Sequence changes in a minibinder against the peptidase YedK

The starting design is a 66-residue minibinder with an acidic, tyrosine-rich first helix, and the model cannot place it on the target with any confidence. The target is the SOS response-associated peptidase YedK from Halobacteria, possibly a single domain of it. All structures and outcomes here are computed by a prediction model, and none is measured in an assay.

Target sequence: MCGRYALFAPPDELAERFSVPVPETSPTYNAAPSQHLPIVPDDAEEIRLARWGLTPEWADEERDLINARAETIEEKPSFRDARRCLVPANGFYEWVEADGGKRPYYVTRRDGDPFAMAGLRTRWEPPTKQTGLDSFSGGGPDSEEPAAIETFAVVTTEPNEVVEKLHHRMAVILSREHEREWLSGEPFSLAPAEELRTYPVSTAVNSPGNDSPELVREAADV

Starting design: VSDDDAEDAFYYIENYIFSQNPELYESIRRSGRPYRFRFDGYLFEFYVEPDGSYYLKYGDETYYRQ

A model of the two together, with the target as the first chain:
Amino acid sequence: MCGRYALFAPPDELAERFSVPVPETSPTYNAAPSQHLPIVPDDAEEIRLARWGLTPEWADEERDLINARAETIEEKPSFRDARRCLVPANGFYEWVEADGGKRPYYVTRRDGDPFAMAGLRTRWEPPTKQTGLDSFSGGGPDSEEPAAIETFAVVTTEPNEVVEKLHHRMAVILSREHEREWLSGEPFSLAPAEELRTYPVSTAVNSPGNDSPELVREAADV
Amino acid sequence: VSDDDAEDAFYYIENYIFSQNPELYESIRRSGRPYRFRFDGYLFEFYVEPDGSYYLKYGDETYYRQ
């Protein structure tokens, strides 16, 4: 699964790369589930911030689905009615079993350019009905209507020959020239494995609160 | 849940939860009480046996690391 990534490209670089306006965003070297992160929606009018943790439109509570397996997205009720998006990234992290514990690796493009992962998105409105506990006259909140939230999941697939050395799943890294085909509902086209590199990084990335350029620096082999 | 869902839940606790709380595994092992966590909308229970083996439960279903 993909559960951590980096998006440190500045907003003007993202706007140029994806040819859409970008709102104010905070770059991060340590994007994690539940964060609000940039996506390119299938309407491609602008980059939007969406919560990483897809919740289906029909759900009565948060589902927080961070990945969707490409092999089953058309069958699973959580995903089959989801819309598509691009998930911009500079790279993603995978943890590999090694002597002395798990070691994080960073997967990125050799040319250093941002890429798009395939994503699914939904707009979810939390239910407005209150529980019986909150219905007492003394305990009822001044509840405003819950705002709808944009939510997303990263699509995963079988790994290519670069990522298979790290993990048996990989994020769908889209071939740049075929990003619009994904957004339009076509099958995805992977970026060629030879465009990617991987290297070990500091375990400082393990804490989601750490957010510094050091996180993507190559660490010595152990 | 499916075996794939359980595998993702194992990866999540091993790499995200334990990395944020490195003492948690031993705390679970010593207490003998399961650790409950929510992942992908499912409420899992994580168990550690005295011998260090571990597994997940979801309802009456038990899943082992592959």

Each step makes one or more changes to the parent, the best design so far, and is compared with it. Changes always refer to binder residues.

Step 1. The model suggests that E14R+Q20G+D40E leaves affinity for the target lower than before. The first two changes reverse a charge and remove a side chain in the first helix, and the third lengthens an acid in a loop. Neither design has a reliable pose, so contacts cannot explain the loss. The starting design remains the parent.

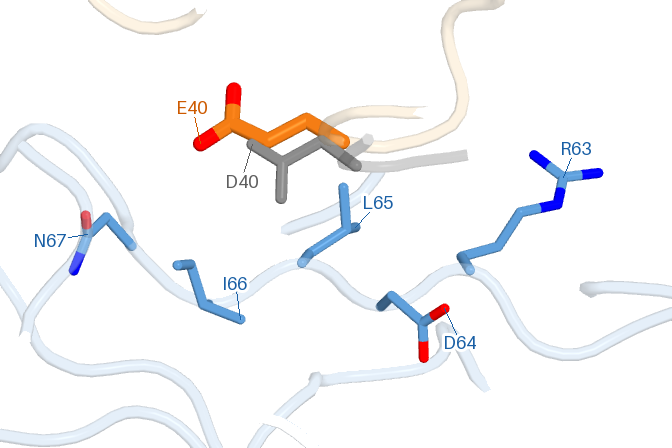
D40E near target R63, D64, L65, I66 and N67, with the old side chain in gray, the new one in orange and target residues in blue. Dashes in these pictures mark polar contacts in a single prediction; the text follows the consensus of the predictions, so the two can differ.

Step 2. Introducing S31T into the binder keeps its predicted affinity about the same. Threonine retains the hydroxyl and adds a methyl group in the second helix. The binder's placement is uncertain with either residue, and the change is not kept.

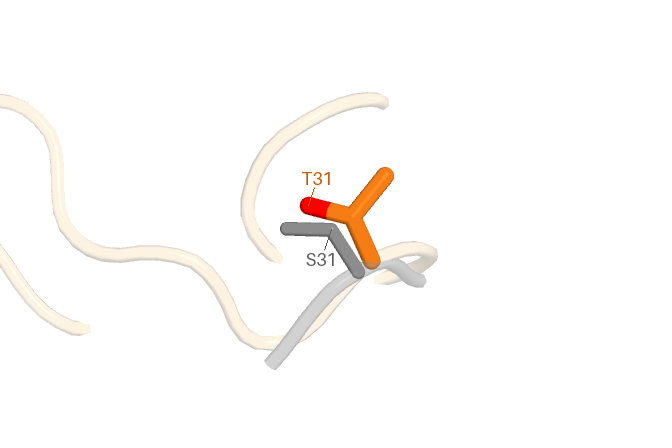
S31T, with no target residue close enough to be drawn.

Step 3. Y16R against the parent is roughly a tie in predicted binding. An aromatic ring in the first helix gives way to a flexible, positive side chain. With no settled pose before or after, this says little about what the position needs in an interface. Y16 stays.

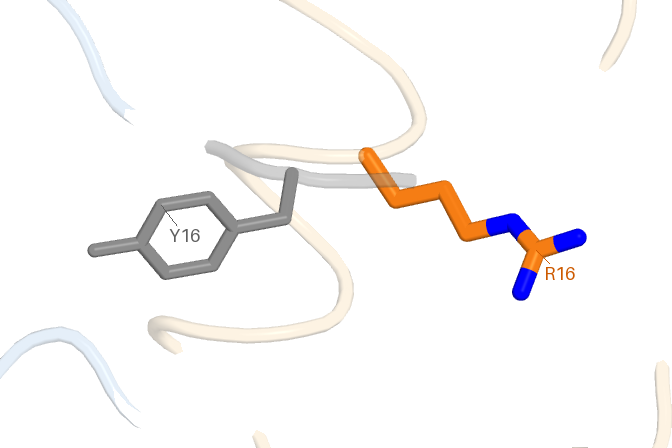
Y16R, with the old binder laid onto the new pose and no target residue close enough to be drawn.

Step 4. The model suggests that D8E+F39Y+R65K leaves affinity higher than before, and the binder now takes a defined pose. E8, in the first helix, lies against target M1 and R69, where an acid suits the arginine's charge. Y39, in the first strand, rests on target L65, pairing a ring with a hydrophobic side chain. The binder's loop residue K65 sits near target K102, a pairing of like charges with no obvious benefit. No change can be credited alone, and all three pass into the new parent.

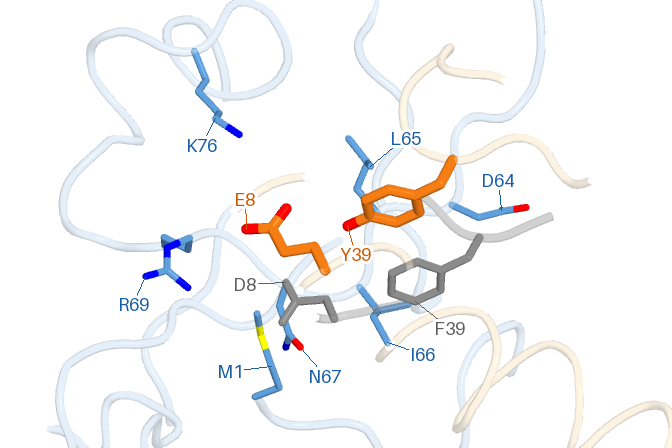
D8E and F39Y with target M1, D64, L65, I66, N67, R69 and K76.

Step 5. Introducing S19Y+Y39N sharply lowers predicted affinity. In the parent, S19 of the first helix lies against target P208 and Y39 against target L65, whereas the variant has no dependable pose. Tyrosine may be too bulky at position 19, or asparagine too small and polar to cover the leucine. Both changes are dropped.

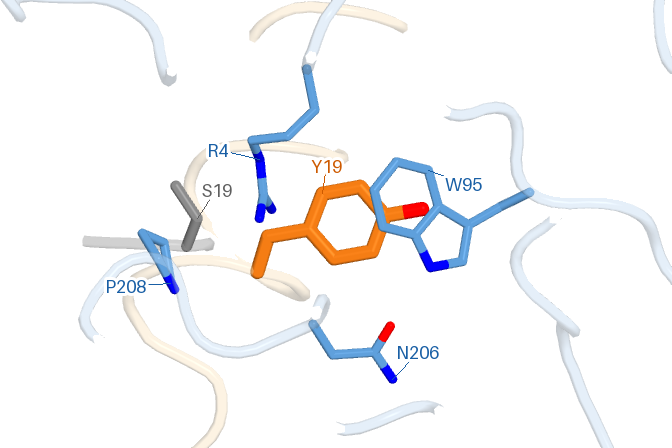
S19Y, with the variant laid onto the earlier design's pose, near target R4, W95, N206 and P208.

Step 6. R38I against the parent gives the predicted advantage to the parent. R38, in the first strand, only grazes target E61, yet with isoleucine the pose becomes uncertain. A positive side chain may suit this acidic neighbor better than a hydrophobic one, although so light a contact hardly explains the result. R38 stays.

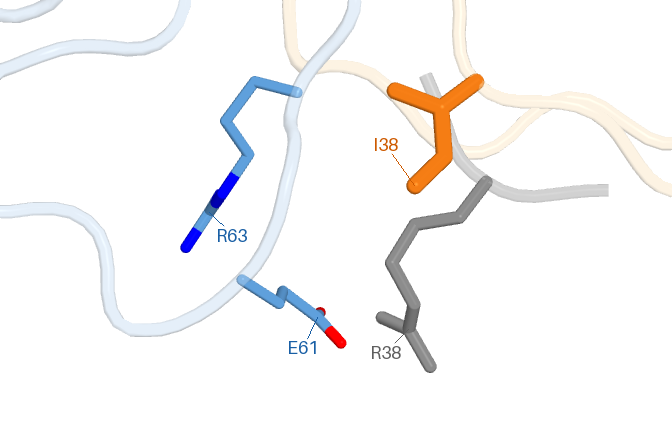
R38I with target E61 and R63.

Step 7. The model suggests that Y16N+Y39F leaves affinity lower than before. The parent's Y16 rests on target P33 and S34, and its Y39 on target L65, but the variant cannot be placed reliably. Losing the ring that covers the proline is a plausible cause, though the missing hydroxyl at position 39 may also matter. Both tyrosines are retained.

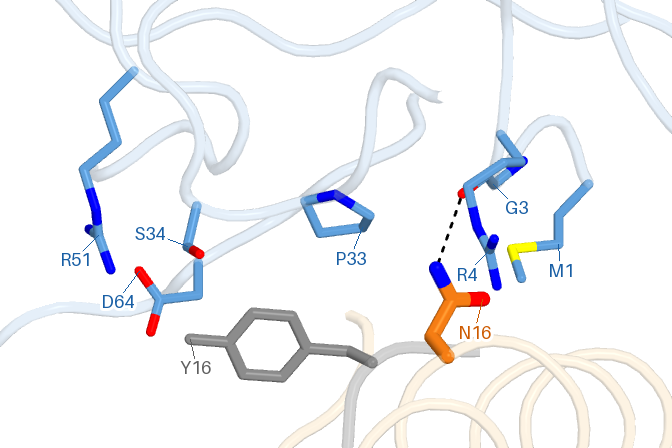
Y16N with target M1, G3, R4, P33, S34, R51 and D64.

Step 8. Introducing N15D+D40E+G41K greatly lowers predicted affinity. In the parent, N15 of the first helix brushes target P33, and G41 in the loop brushes target R63. D40 is more engaged, lying against target L65 and hydrogen bonding to target S78. The variant loses its defined pose. Lysine beside the target's arginine could be unfavorable, but this step cannot separate the three changes, and none is kept.

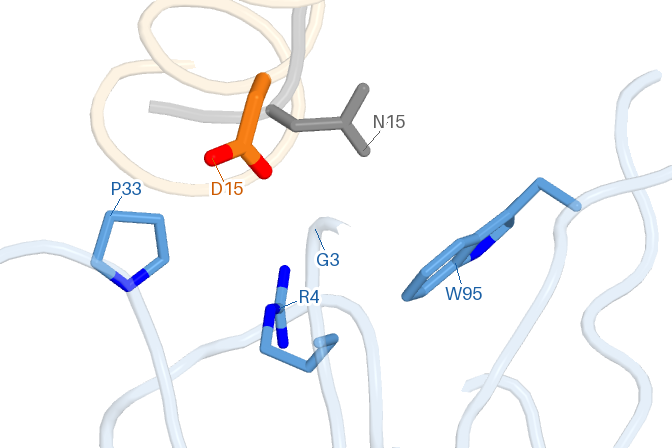
N15D, with the variant laid onto the earlier design's pose, near target G3, R4, P33 and W95.

Step 9. D40E alone against the parent gives the parent a large advantage in predicted binding. The charge is unchanged, but the model no longer finds a reliable pose. The short aspartate probably has the reach needed to meet target S78 while fitting against target L65, and an extra methylene may spoil that geometry. This change could account for the loss in step 8 by itself. D40 stays.

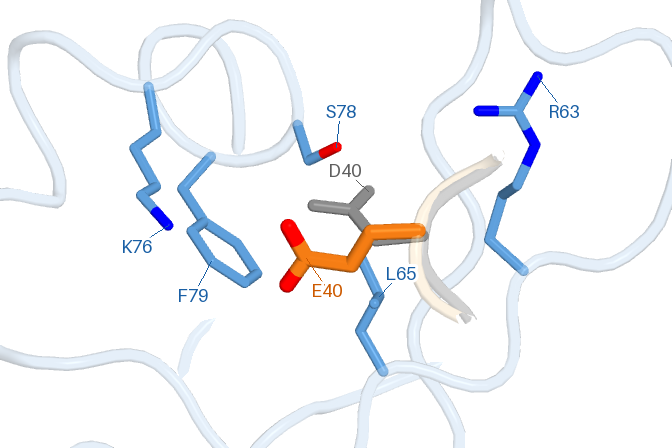
D40E, with the variant laid onto the earlier design's pose, near target R63, L65, K76, S78 and F79.

Step 10. The model suggests that Q66R leaves affinity higher than before. The change adds a positive charge to the binder's last residue. Neither glutamine nor arginine holds a consistent contact with the target here, so the contacts do not explain the gain. R66 is carried forward.

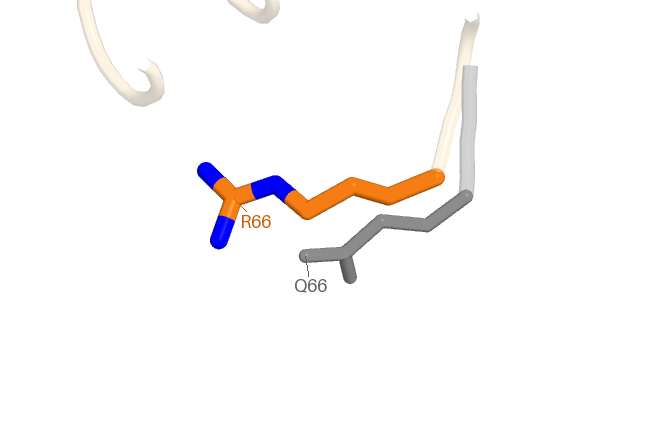
Q66R, with no target residue close enough to be drawn.

Step 11. Introducing E7D+S19A, both in the first helix, greatly raises predicted affinity. E7 lies against target M1 and H168, hydrogen bonds to that histidine and forms a salt bridge with target R69. The shorter D7 keeps only the packing and hydrogen bond with H168. S19 grazes target P208, and A19 lightly meets both P208 and target R4. Elsewhere, binder Y11 gains contact with target H167, while binder Q20 loses a hydrogen bond to target S34. The smaller side chains may let the helix seat better, but their shares of the gain are unknown. Both enter the parent.

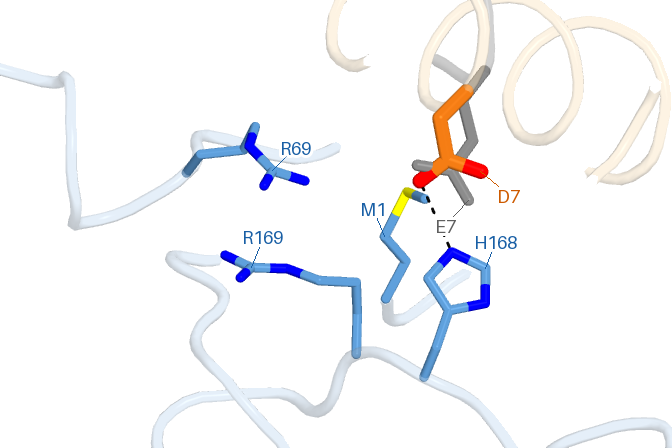
E7D with target M1, R69, H168 and R169.

Step 12. Y12Q+Y39I against the parent gives the parent a large predicted advantage. Y12, in the first helix, rests on target D64, whereas Q12 meets target L65 and hydrogen bonds to the backbone of target N67. I39 still contacts L65, but the pose shifts. Binder E8 now reaches target K76, and binder Y11 reaches target N67 and R69. Binder D4 loses its packing and salt bridge with R69, and D7 its hydrogen bond to target H168. One or both rings may help hold the helix in position, and the parent keeps them.

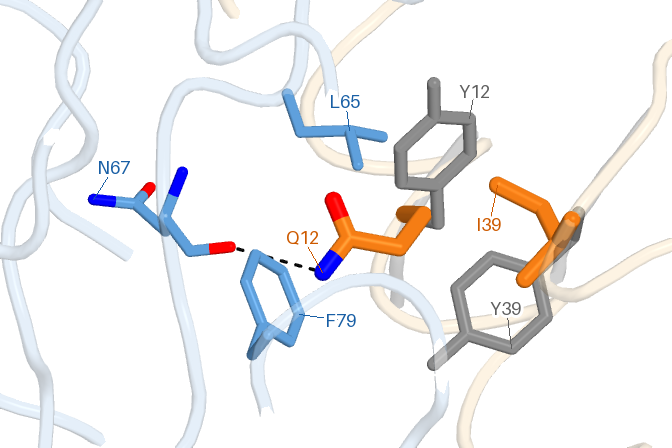
Y12Q and Y39I, with the old binder laid onto the new pose, near target L65, N67 and F79.

Step 13. The model suggests that E8A+Y11F leaves affinity much lower than before. E8 lies against target R69 and forms a salt bridge with it, while A8 makes no lasting contact. Y11, in the same helix, nestles among target M1, C2, G3, I66 and H167, hydrogen bonding to target E94 and the backbone of M1 and G3. F11 keeps most of that packing but loses H167 and, having no hydroxyl, the hydrogen bonds. Binder D7 gains a salt bridge to R69, which evidently does not compensate. Either lost polar group could be responsible, and neither change is kept.

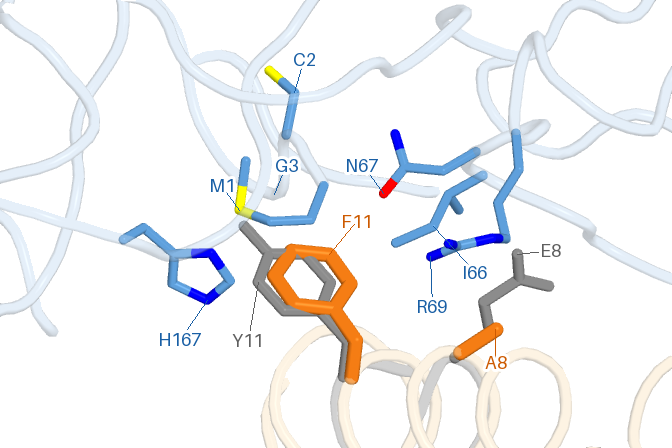
Y11F and E8A with target M1, C2, G3, I66, N67, R69 and H167.

Step 14. Introducing E8D raises predicted affinity. D8 preserves the packing and salt bridge with target R69 and adds contact with target M1. Binder D7 also gains a salt bridge to R69, while Y11 loses its hydrogen bond to the M1 backbone. The shorter acid may let neighboring carboxylates share the arginine. The change is kept, restoring the starting residue and hinting that the gain in step 4 came from the other changes.

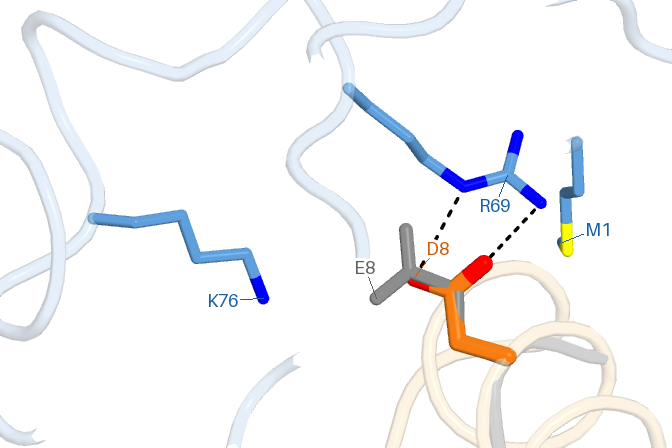
E8D with target M1, R69 and K76.

Step 15. D3A+R38K against the parent is about even in predicted binding. Position 3, early in the first helix, has no persistent target contact with either residue. K38 forms a salt bridge with target E61, which R38 only skims, yet the pair of changes brings no clear benefit. Together with step 6, this suggests that either positive residue serves at position 38. The parent is unchanged.

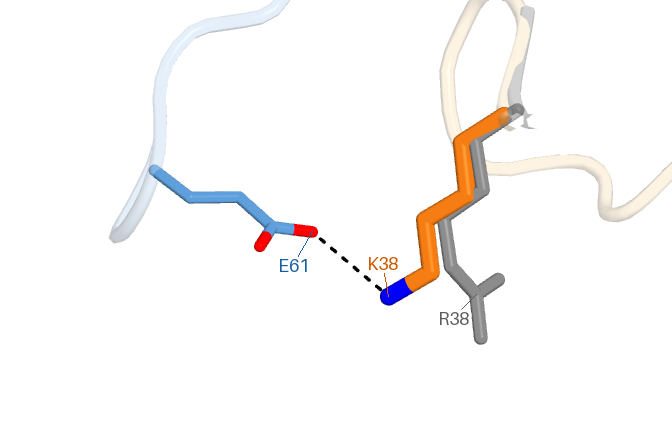
R38K with target E61.

Step 16. The model suggests that D5Q leaves affinity lower than before. D5, in the first helix, forms a salt bridge with target K76, while the neutral Q5 has no stable contact. Binder D40 trades its salt bridge with target R63 for one with K76, and Y11 regains its hydrogen bond to the target M1 backbone. These adjustments apparently do not replace the lost charge pair, so D5 stays.

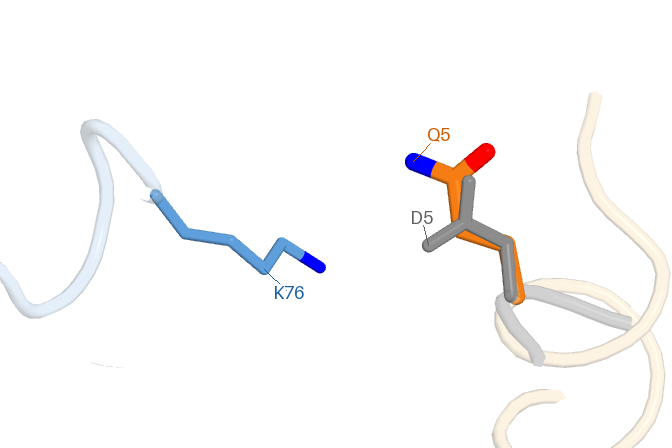
D5Q with target K76.

Step 17. Introducing D5E+D8E+Y39F sharply lowers predicted affinity. E5 keeps the salt bridge to target K76, but the pose shifts. E8 gives up target R69, staying against target M1 and hydrogen bonding to its backbone and to target H167 and H168. Residue 39 moves from target L65 to M1. Binder Y11 and N15 gain contacts with target W95, and Y12 with M1. Meanwhile, D4 no longer rests on R69, and D7 loses both its salt bridge to R69 and its hydrogen bond to H168. Disruption of the acidic cluster around R69 is a likely cause, consistent with step 14, though no single change can be blamed. None is kept.

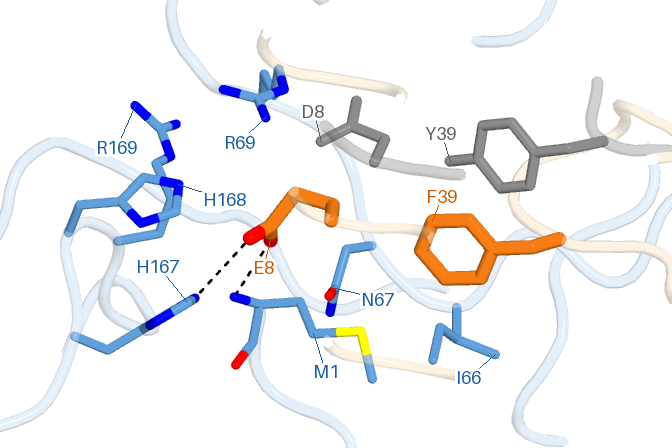
D8E and Y39F with target M1, I66, N67, R69, H167, H168 and R169.

The best design overall is the one from step 14, which differs from the start by E7D+S19A+F39Y+R65K+Q66R. Its predicted binding is far better than the starting design's, and its interface is modelled with confidence.

Final design: VSDDDADDAFYYIENYIFAQNPELYESIRRSGRPYRFRYDGYLFEFYVEPDGSYYLKYGDETYYKR

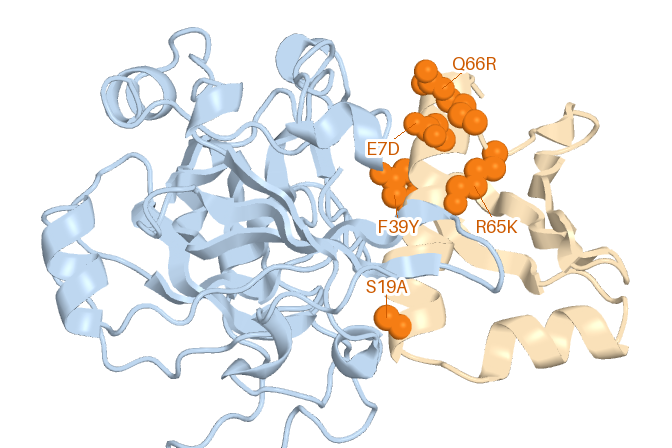
The whole final complex, with the target in pale blue, the binder in pale orange and side chains that differ from the start as orange spheres.

Against this target, the predictions favor a first helix that presents short acids to a basic patch. Binder D4, D7 and D8 form salt bridges with target R69, D7 also hydrogen bonds to target H168, and D5 pairs with target K76. Further along, E14 pairs with target K102. Single changes support aspartate over glutamate at position 8, and over glutamine at position 5.

The favored interface also uses tyrosines. Y11 fits against the target's N-terminal residues, I66 and H167, and hydrogen bonds to target E94 and the G3 backbone. Y12 rests on target D64, Y16 lies on target P33 and S34 and hydrogen bonds to D64, and Y39 covers target L65. Once the binder has a pose, every variant replacing one of these fares worse, though always alongside other changes. In the loop, the predictions favor aspartate at position 40, contacting target R63, L65 and S78. They also favor a positive residue at 38 and, less certainly, a small one at 19. Arginine is preferred to glutamine at 66 for unclear reasons: in the final model it touches target H168 but lies near the like charge of target R69.

The predictions argue against lengthening the acids at 8 and 40, neutralizing the acid at 5, placing isoleucine at 38, or accepting new contacts that pull the helix's acids away from target R69 and H168.